Interviewer: What makes this site a hard chemical problem for a binder?

Designer: It mixes its chemistry. The target is a bifunctional ornithine acetyltransferase/N-acetylglutamate synthase from a Chloroflexota bacterium, and the surface in question joins helices to loops. Greasy side chains sit beside acids and arginines, and the loops expose backbone that wants hydrogen-bonding partners. A binder has to bury the grease without stranding a charge. Everything said here about contacts and binding comes from a model that predicts structures, not from a laboratory test.

Interviewer: Here are the two chains. The binder is a nanobody, and both are numbered straight along the sequence shown.
Target: MITVRVGGAASHSEASLAARSVASSSLVKTAIHGGDPNWGRIVCALGYSGAEMAIDRLHLSIGGMVVFERGGGVEVDLGAVRHAFEQPEIEIVATLGIGDGIAEAWGCDLSEEYVRINADYTT
Starting binder: QVQLVESGGGSVQAGGSLRLSCAASGYTSSIGFVGWFRQAPGKEREGVAALFMIGGRAYYADSVKGRFTVSLDNAKNTVYLQMNSLKPEDTALYYCAAYDDDGSESSPSSGQLYWGQGTQVTVSA

Interviewer: Begin in the third binding loop, CDR3. Is complex formation with the target favoured or disfavoured by S106V?

Designer: Ser106 makes no steady contact with the target in the starting design. The prediction is neither; formation is essentially unaffected, and the start remains the best design so far. Val106 finds no steady contact either. Nearby, the binder's Tyr99 loses a hydrogen bond to target Asn38 and Asp101 loses its salt bridge to Arg41, while a few packing contacts appear. The likely reason for the small effect is that this side chain isn't part of the interface.

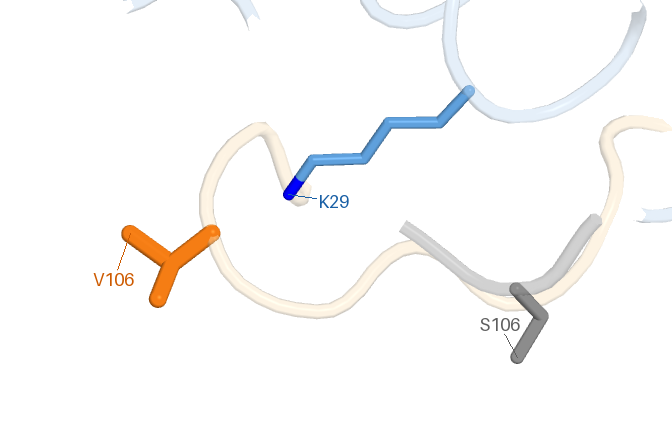
S106V in close-up, with the old binder laid onto the new pose; old side chain gray, new one orange, target Lys29 blue. Throughout, dashed lines are the polar contacts of just the one model drawn; a bond that most other predictions lack is treated as absent in the text.

Interviewer: Now CDR1. Does F33I make this binder a better binder?

Designer: Phe33 packs against Val43 and Cys44 on a target helix. The model's answer is no, a far worse one, so the swap is dropped. No reliable pose comes back, which leaves no new contacts to read. Ile is greasy too, so my inference is that the flat aromatic ring matters here, not just the grease.

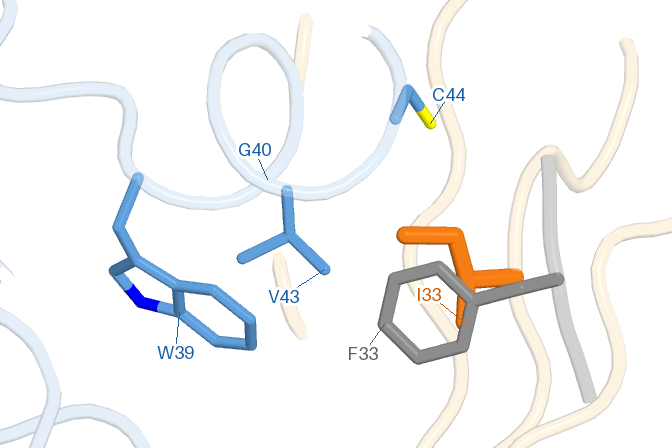
F33I in close-up, with target residues Trp39, Gly40, Val43 and Cys44.

Interviewer: Is Y59F + Y99R likely to make the binder stickier toward the target?

Designer: In CDR2, Tyr59 hydrogen-bonds to the backbone of target Gly47 and Ala51 and packs on Gly47, Glu52 and Met53. In CDR3, Tyr99 hydrogen-bonds to Asn38 and packs on Gly40 and Cys44. The variant is predicted to be much less sticky, and the starting design stays in place. Neither new residue can be placed with confidence. Arg99 would bring a positive charge close to target Arg41, a plausible problem, but this pair alone can't say which swap does the damage.

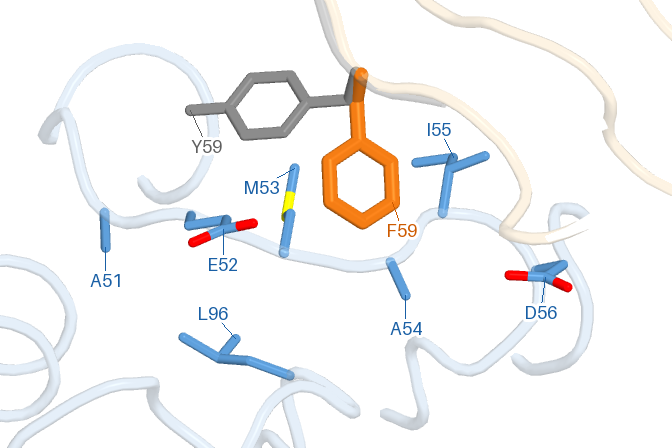
Y59F in close-up, with the variant laid onto the earlier design's pose and target residues Ala51, Glu52, Met53, Ala54, Ile55, Asp56 and Leu96.

Interviewer: I'm planning to introduce Y99L by itself. What happens to binding?

Designer: That replaces the same Tyr99, with its hydrogen bond to Asn38 and its packing on Gly40 and Cys44. Predicted binding stays about where it is, so the start is kept. Leu99 holds the packing on Gly40 and Cys44 but can't make the side-chain hydrogen bond. Elsewhere, Tyr59 loses its contacts with Gly47, and the backbone of Gly111 picks up a hydrogen bond to Asn38. Greasy contact seems to be enough to hold this position level.

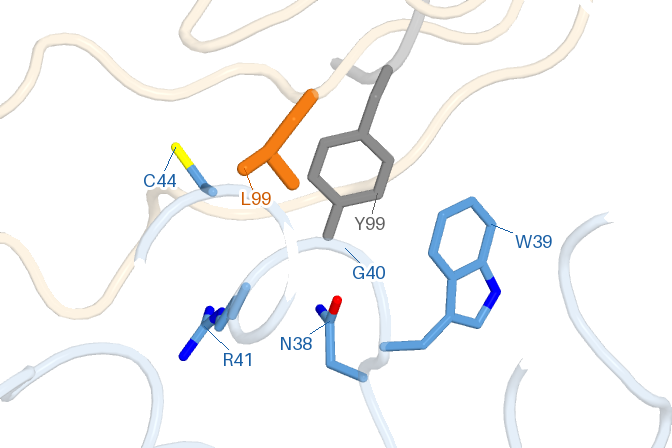
Y99L in close-up, with target residues Asn38, Trp39, Gly40, Arg41 and Cys44.

Interviewer: Is complex formation favoured or disfavoured by S107G, also in CDR3?

Designer: Ser107 has no steady contact with the target. Neither, says the model; formation is much the same, and the start still stands. Gly107 touches nothing steadily. Tyr59's hydrogen bond to the backbone of Gly47 and the salt bridge from the binder's Lys65 to Glu52 both drop out, yet no clear penalty follows. The contacts don't explain that.

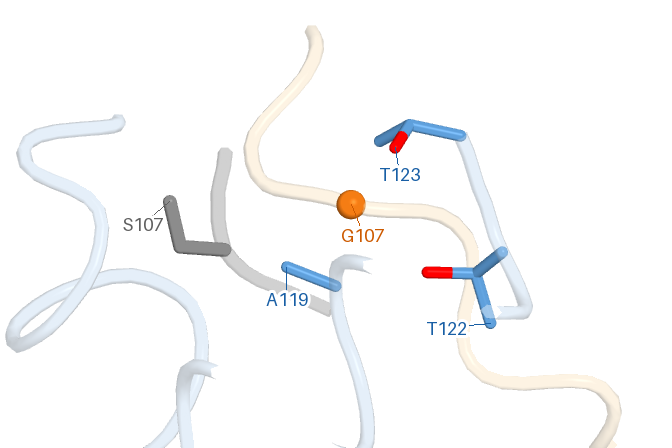
S107G in close-up, with the old binder laid onto the new pose and target residues Ala119, Thr122 and Thr123.

Interviewer: Does F33L + I54T + Y59W make it a better binder?

Designer: Phe33 packs on Val43 and Cys44, Ile54 on Tyr48, and Tyr59 on Gly47, Glu52 and Met53, with hydrogen bonds to the backbone of Gly47 and Ala51. No; this is predicted to be a far worse binder, and it isn't carried forward. None of the three new residues has a trustworthy placement. Leu33 again removes the aromatic ring, which may contribute, but the three swaps can't be separated.

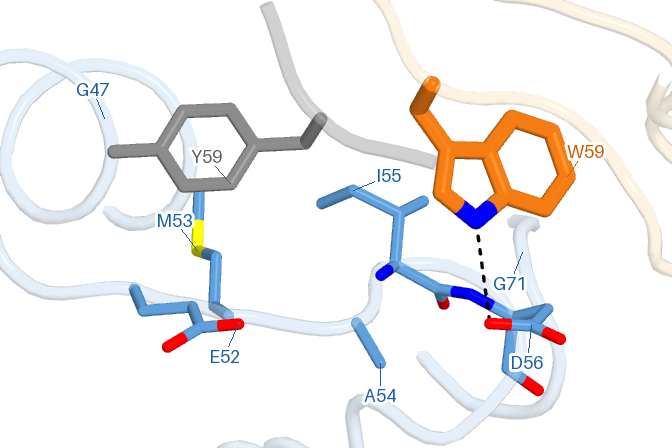
Y59W in close-up, with target residues Gly47, Glu52, Met53, Ala54, Ile55, Asp56 and Gly71.

Interviewer: Is Y59F, alone this time, likely to make the binder stickier?

Designer: Tyr59 starts with those backbone hydrogen bonds to Gly47 and Ala51, plus its packing on Gly47, Glu52 and Met53. Yes, it is predicted to be stickier, and this variant becomes the best design so far. Phe59 gives up the hydrogen bonds, keeps the packing and adds Ile55. The backbone of Gly32 also gains a hydrogen bond to Tyr48. Presumably a purely greasy ring suits this spot better than one carrying a hydroxyl. It also makes Y99R the likelier culprit in the earlier pair.

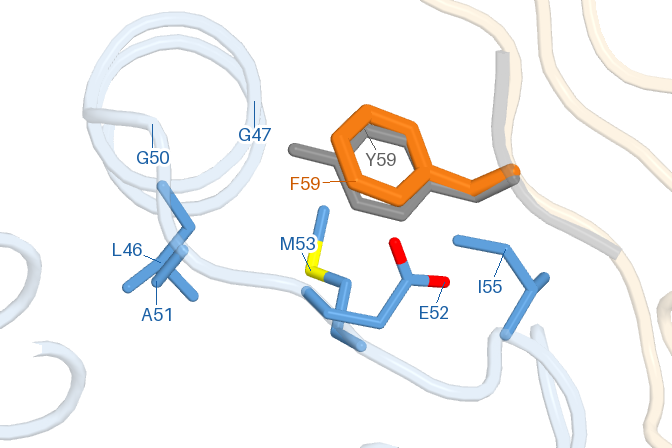
Y59F in close-up, with target residues Leu46, Gly47, Gly50, Ala51, Glu52, Met53 and Ile55.

Interviewer: With Phe59 in place, I'm planning to introduce F52N + E105H. What happens to binding?

Designer: Phe52, in CDR2, packs across Val43, Cys44, Gly47, Tyr48 and Met53. Glu105, in CDR3, hydrogen-bonds to Ser26 and packs on it, and its backbone hydrogen-bonds to Thr30. Binding is predicted to fall steeply, so both swaps are left out. The model offers no dependable pose. Polar Asn is a poor match for that greasy surface, which may be the cause, though E105H can't be cleared.

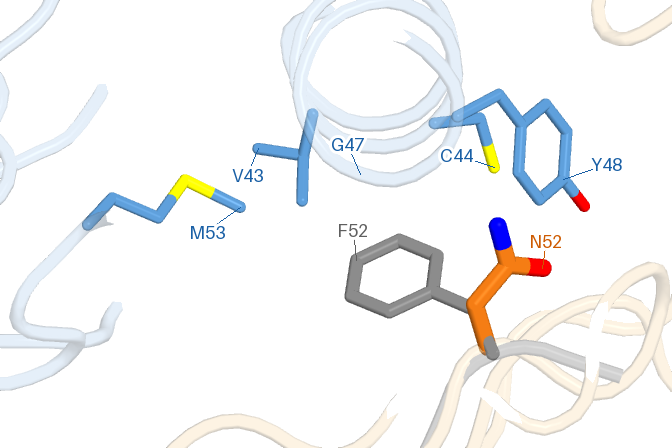
F52N in close-up, with the variant laid onto the earlier design's pose and target residues Val43, Cys44, Gly47, Tyr48 and Met53.

Interviewer: Is complex formation favoured or disfavoured by Y99F + Q112Y?

Designer: Tyr99 has its hydrogen bond to Asn38 and packs on Gly40 and Cys44. Gln112, near the end of CDR3, has no steady contact. Strongly favoured, according to the prediction, and the pair is carried forward. Phe99 packs on Asn38, Gly40, Arg41 and Cys44. Tyr112 hydrogen-bonds to Asp36 and to the backbone of Pro37, and packs on Pro37, Asn38 and Trp39. The new aromatic surface at 112 is a likely contributor, but the swaps arrive together and share the credit.

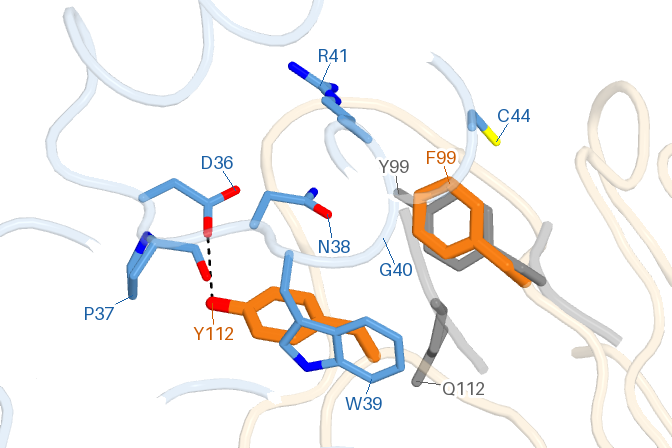
Y99F and Q112Y in close-up, with target residues Asp36, Pro37, Asn38, Trp39, Gly40, Arg41 and Cys44.

Interviewer: Does F99Y + Y112K make that design a better binder?

Designer: It replaces the two residues just described: Phe99 on Asn38, Gly40, Arg41 and Cys44, and Tyr112 with its hydrogen bonds and its packing around Pro37. No, a worse one by prediction, so Phe99 and Tyr112 stay. Tyr99 recovers the hydrogen bond to Asn38 but packs only on Gly40 and Cys44, and Lys112 finds no steady contact. Losing the ring at 112 probably hurts, though the pair doesn't prove it.

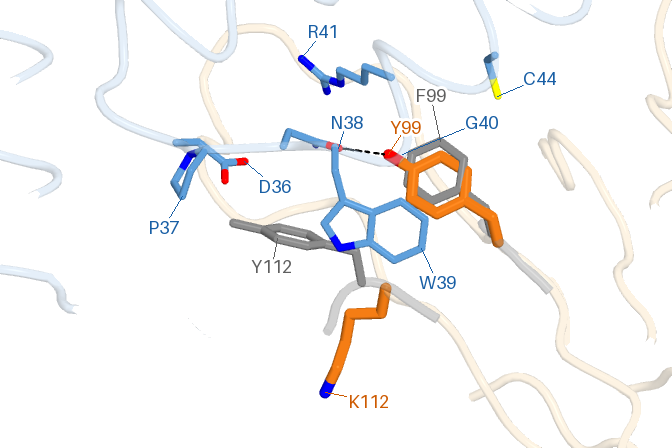
F99Y and Y112K in close-up, with target residues Asp36, Pro37, Asn38, Trp39, Gly40, Arg41 and Cys44.

Interviewer: Is F99W likely to make the binder stickier?

Designer: Phe99 is the residue packing on Asn38, Gly40, Arg41 and Cys44. No, it is likely to be far less sticky, and Phe99 is retained. Trp99 packs on Trp39, Gly40 and Cys44, while Tyr112 loses both hydrogen bonds and its packing on Pro37. The larger side chain may crowd the loop enough to disturb its neighbour.

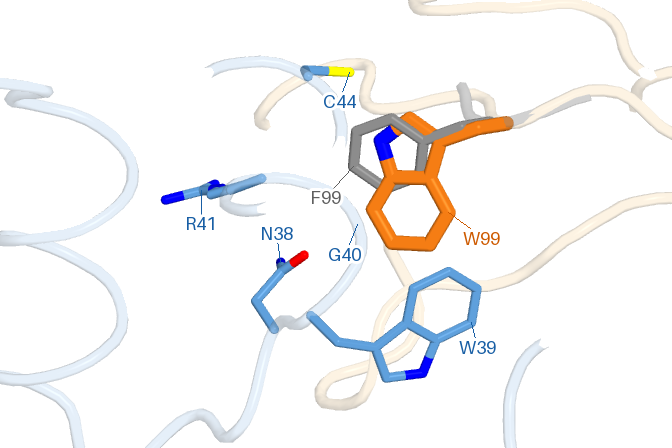
F99W in close-up, with target residues Asn38, Trp39, Gly40, Arg41 and Cys44.

Interviewer: I'm planning to introduce G103W. What happens to binding?

Designer: Gly103, in CDR3, has no steady contact with the target. Binding is predicted to decrease sharply, and the swap goes no further. Trp103 does pack on Leu27, and the backbone of Gly111 gains a hydrogen bond to Asn38. Against that, Asp101 stops packing on Arg41 and Tyr112 loses its hydrogen bonds to Asp36 and the Pro37 backbone. Replacing the smallest residue with the largest probably shifts the loop.

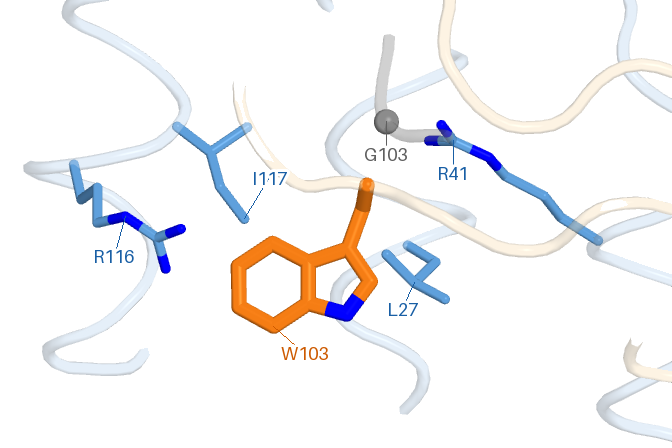
G103W in close-up, with the old binder laid onto the new pose and target residues Leu27, Arg41, Arg116 and Ile117.

Interviewer: Is complex formation favoured or disfavoured by Y112D?

Designer: Tyr112 hydrogen-bonds to Asp36 and the Pro37 backbone, and packs on Pro37, Asn38 and Trp39. Strongly disfavoured in the model, so Tyr112 remains. Asp112 only grazes Asn38. It is short and has no ring to lay against the target, which likely accounts for the loss.

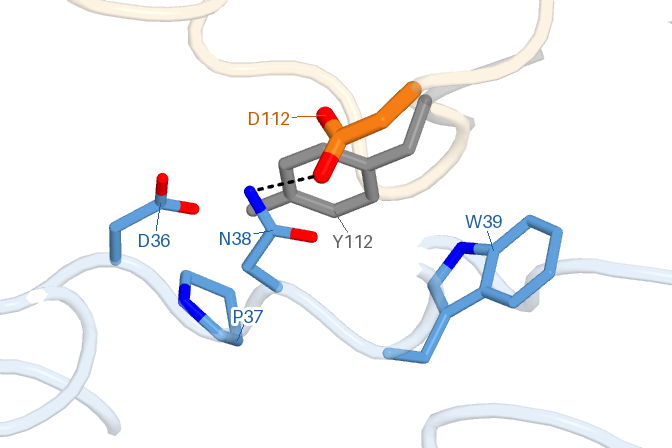
Y112D in close-up, with target residues Asp36, Pro37, Asn38 and Trp39.

Interviewer: Does F59H + L113I make this a better binder?

Designer: Phe59 packs on Gly47, Glu52, Met53 and Ile55, and Leu113, at the end of CDR3, packs on Trp39. No, the prediction is a worse one, and neither swap is kept. His59 still reaches Glu52, Met53 and Ile55 but loses Gly47. Ile113 stays on Trp39, while Tyr112 loses its backbone hydrogen bond to Pro37 and its packing on Trp39. His is more polar than Phe, a possible reason, but the two effects can't be divided.

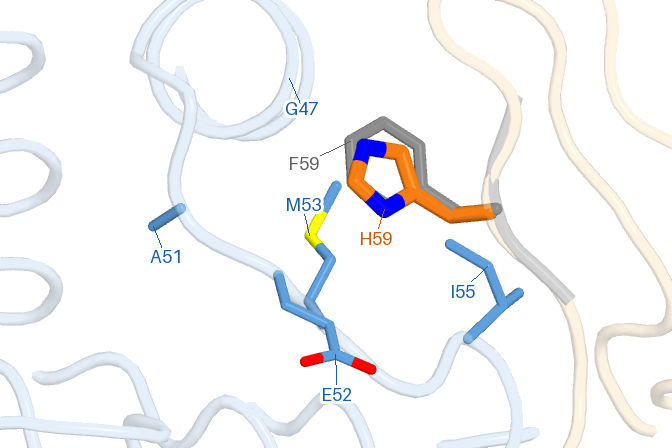
F59H in close-up, with target residues Gly47, Ala51, Glu52, Met53 and Ile55.

Interviewer: Is F52D likely to make the binder stickier?

Designer: Phe52 covers Val43, Cys44, Gly47, Tyr48 and Met53. No, likely much less sticky, and the best design so far is unchanged. The pose can't be trusted, so there are no new contacts to describe. A negative charge set against a largely greasy patch, with nothing obvious to pay for burying it, is the probable fault.

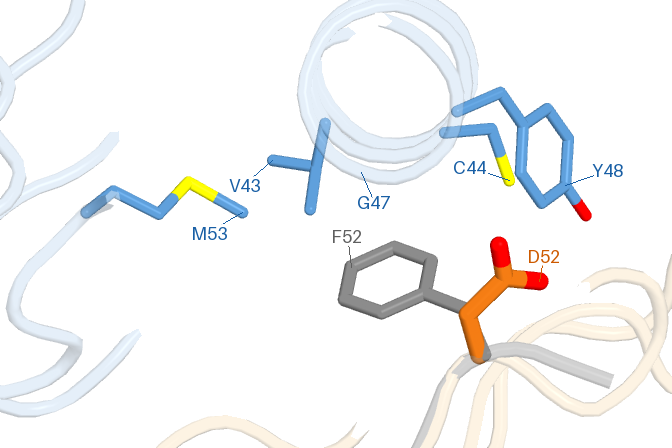
F52D in close-up, with the variant laid onto the earlier design's pose and target residues Val43, Cys44, Gly47, Tyr48 and Met53.

Interviewer: I'm planning to introduce A50V + F52M + S107M. What happens to binding?

Designer: Ala50, in CDR2, packs on Ile55, Phe52 covers the patch just described, and Ser107 has no steady contact. Binding is predicted to increase, and all three swaps are carried forward. Val50 stays on Ile55. Met52 keeps Cys44, Gly47 and Tyr48 but gives up Val43 and Met53. Met107 packs on Asp36 and Leu78. The added greasy surface at 50 and 107 may outweigh what 52 gives up, but no single swap can claim the gain.

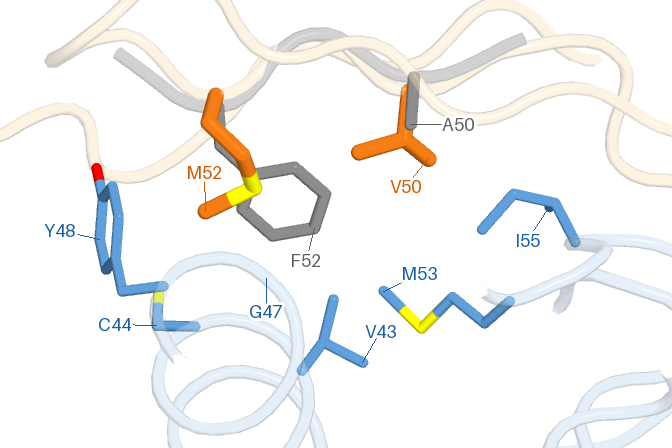
F52M and A50V in close-up, with target residues Val43, Cys44, Gly47, Tyr48, Met53 and Ile55.

Interviewer: Is complex formation favoured or disfavoured by F33P + M53F?

Designer: Phe33 now packs on Gly40, Val43 and Cys44, and the binder's own Met53, in CDR2, just brushes Tyr48. Strongly disfavoured, by prediction, so both original residues stay. Neither Pro33 nor Phe53 gets a believable position. Pro33 lacks the aromatic ring and stiffens the backbone, so it is the likelier cause, but M53F isn't tested apart from it.

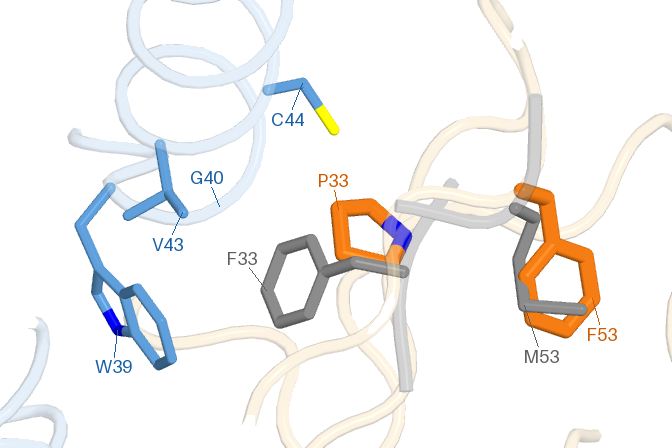
F33P and M53F in close-up, with target residues Trp39, Gly40, Val43 and Cys44.

Interviewer: So which design comes out on top?

Designer: The variant with A50V + F52M + S107M, built on Y59F and then Y99F + Q112Y. It is predicted to be far better than the start, with a confidently modelled interface, though whether it really binds is unknown.
Final binder: QVQLVESGGGSVQAGGSLRLSCAASGYTSSIGFVGWFRQAPGKEREGVAVLMMIGGRAFYADSVKGRFTVSLDNAKNTVYLQMNSLKPEDTALYYCAAFDDDGSESMPSSGYLYWGQGTQVTVSA

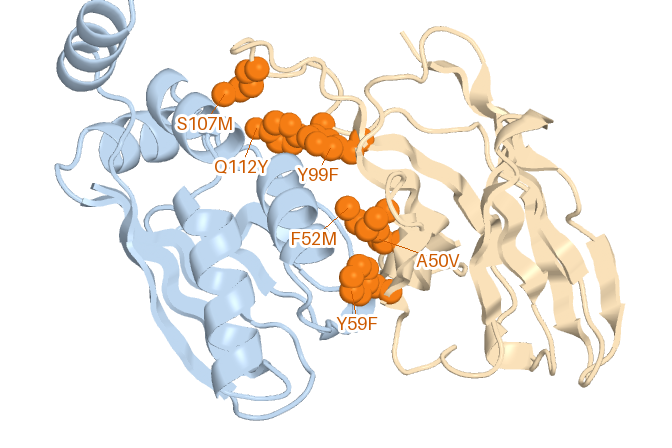
The whole final complex, target pale blue and binder pale orange, with the side chains that differ from the start as orange spheres.

Interviewer: What does this target want from a binder?

Designer: The predictions favor greasy and aromatic side chains at a few positions. Position 33 wants Phe against Gly40, Val43 and Cys44; Ile fails alone, and Leu and Pro fail in company. Position 59 prefers Phe to Tyr, the clearest single gain. Position 52 accepts Phe or Met over Cys44, Gly47 and Tyr48, but not Asp, and probably not Asn.

In CDR3, Phe suits position 99. Leu merely matches the original Tyr there, Trp is too much, and Arg looks harmful. Position 112 wants Tyr, for its ring and its hydrogen bonds beside Asp36 and Pro37; Asp fails there alone, and Lys does poorly alongside F99Y. Val50 and Met107 look useful, but their share of the gain is unproven.

Polar groups still have a place at the edges. In the final model, the binder's Asp101 pairs with target Arg41, its Asp62 pairs with target Arg57, and its own Arg57 hydrogen-bonds to the backbone of Gly50 and Ala51.

What to avoid is charge on the greasy patch and bulk where CDR3 needs room, as at Gly103. A new contact is no guarantee either: Trp103 gains one, and the prediction still drops sharply.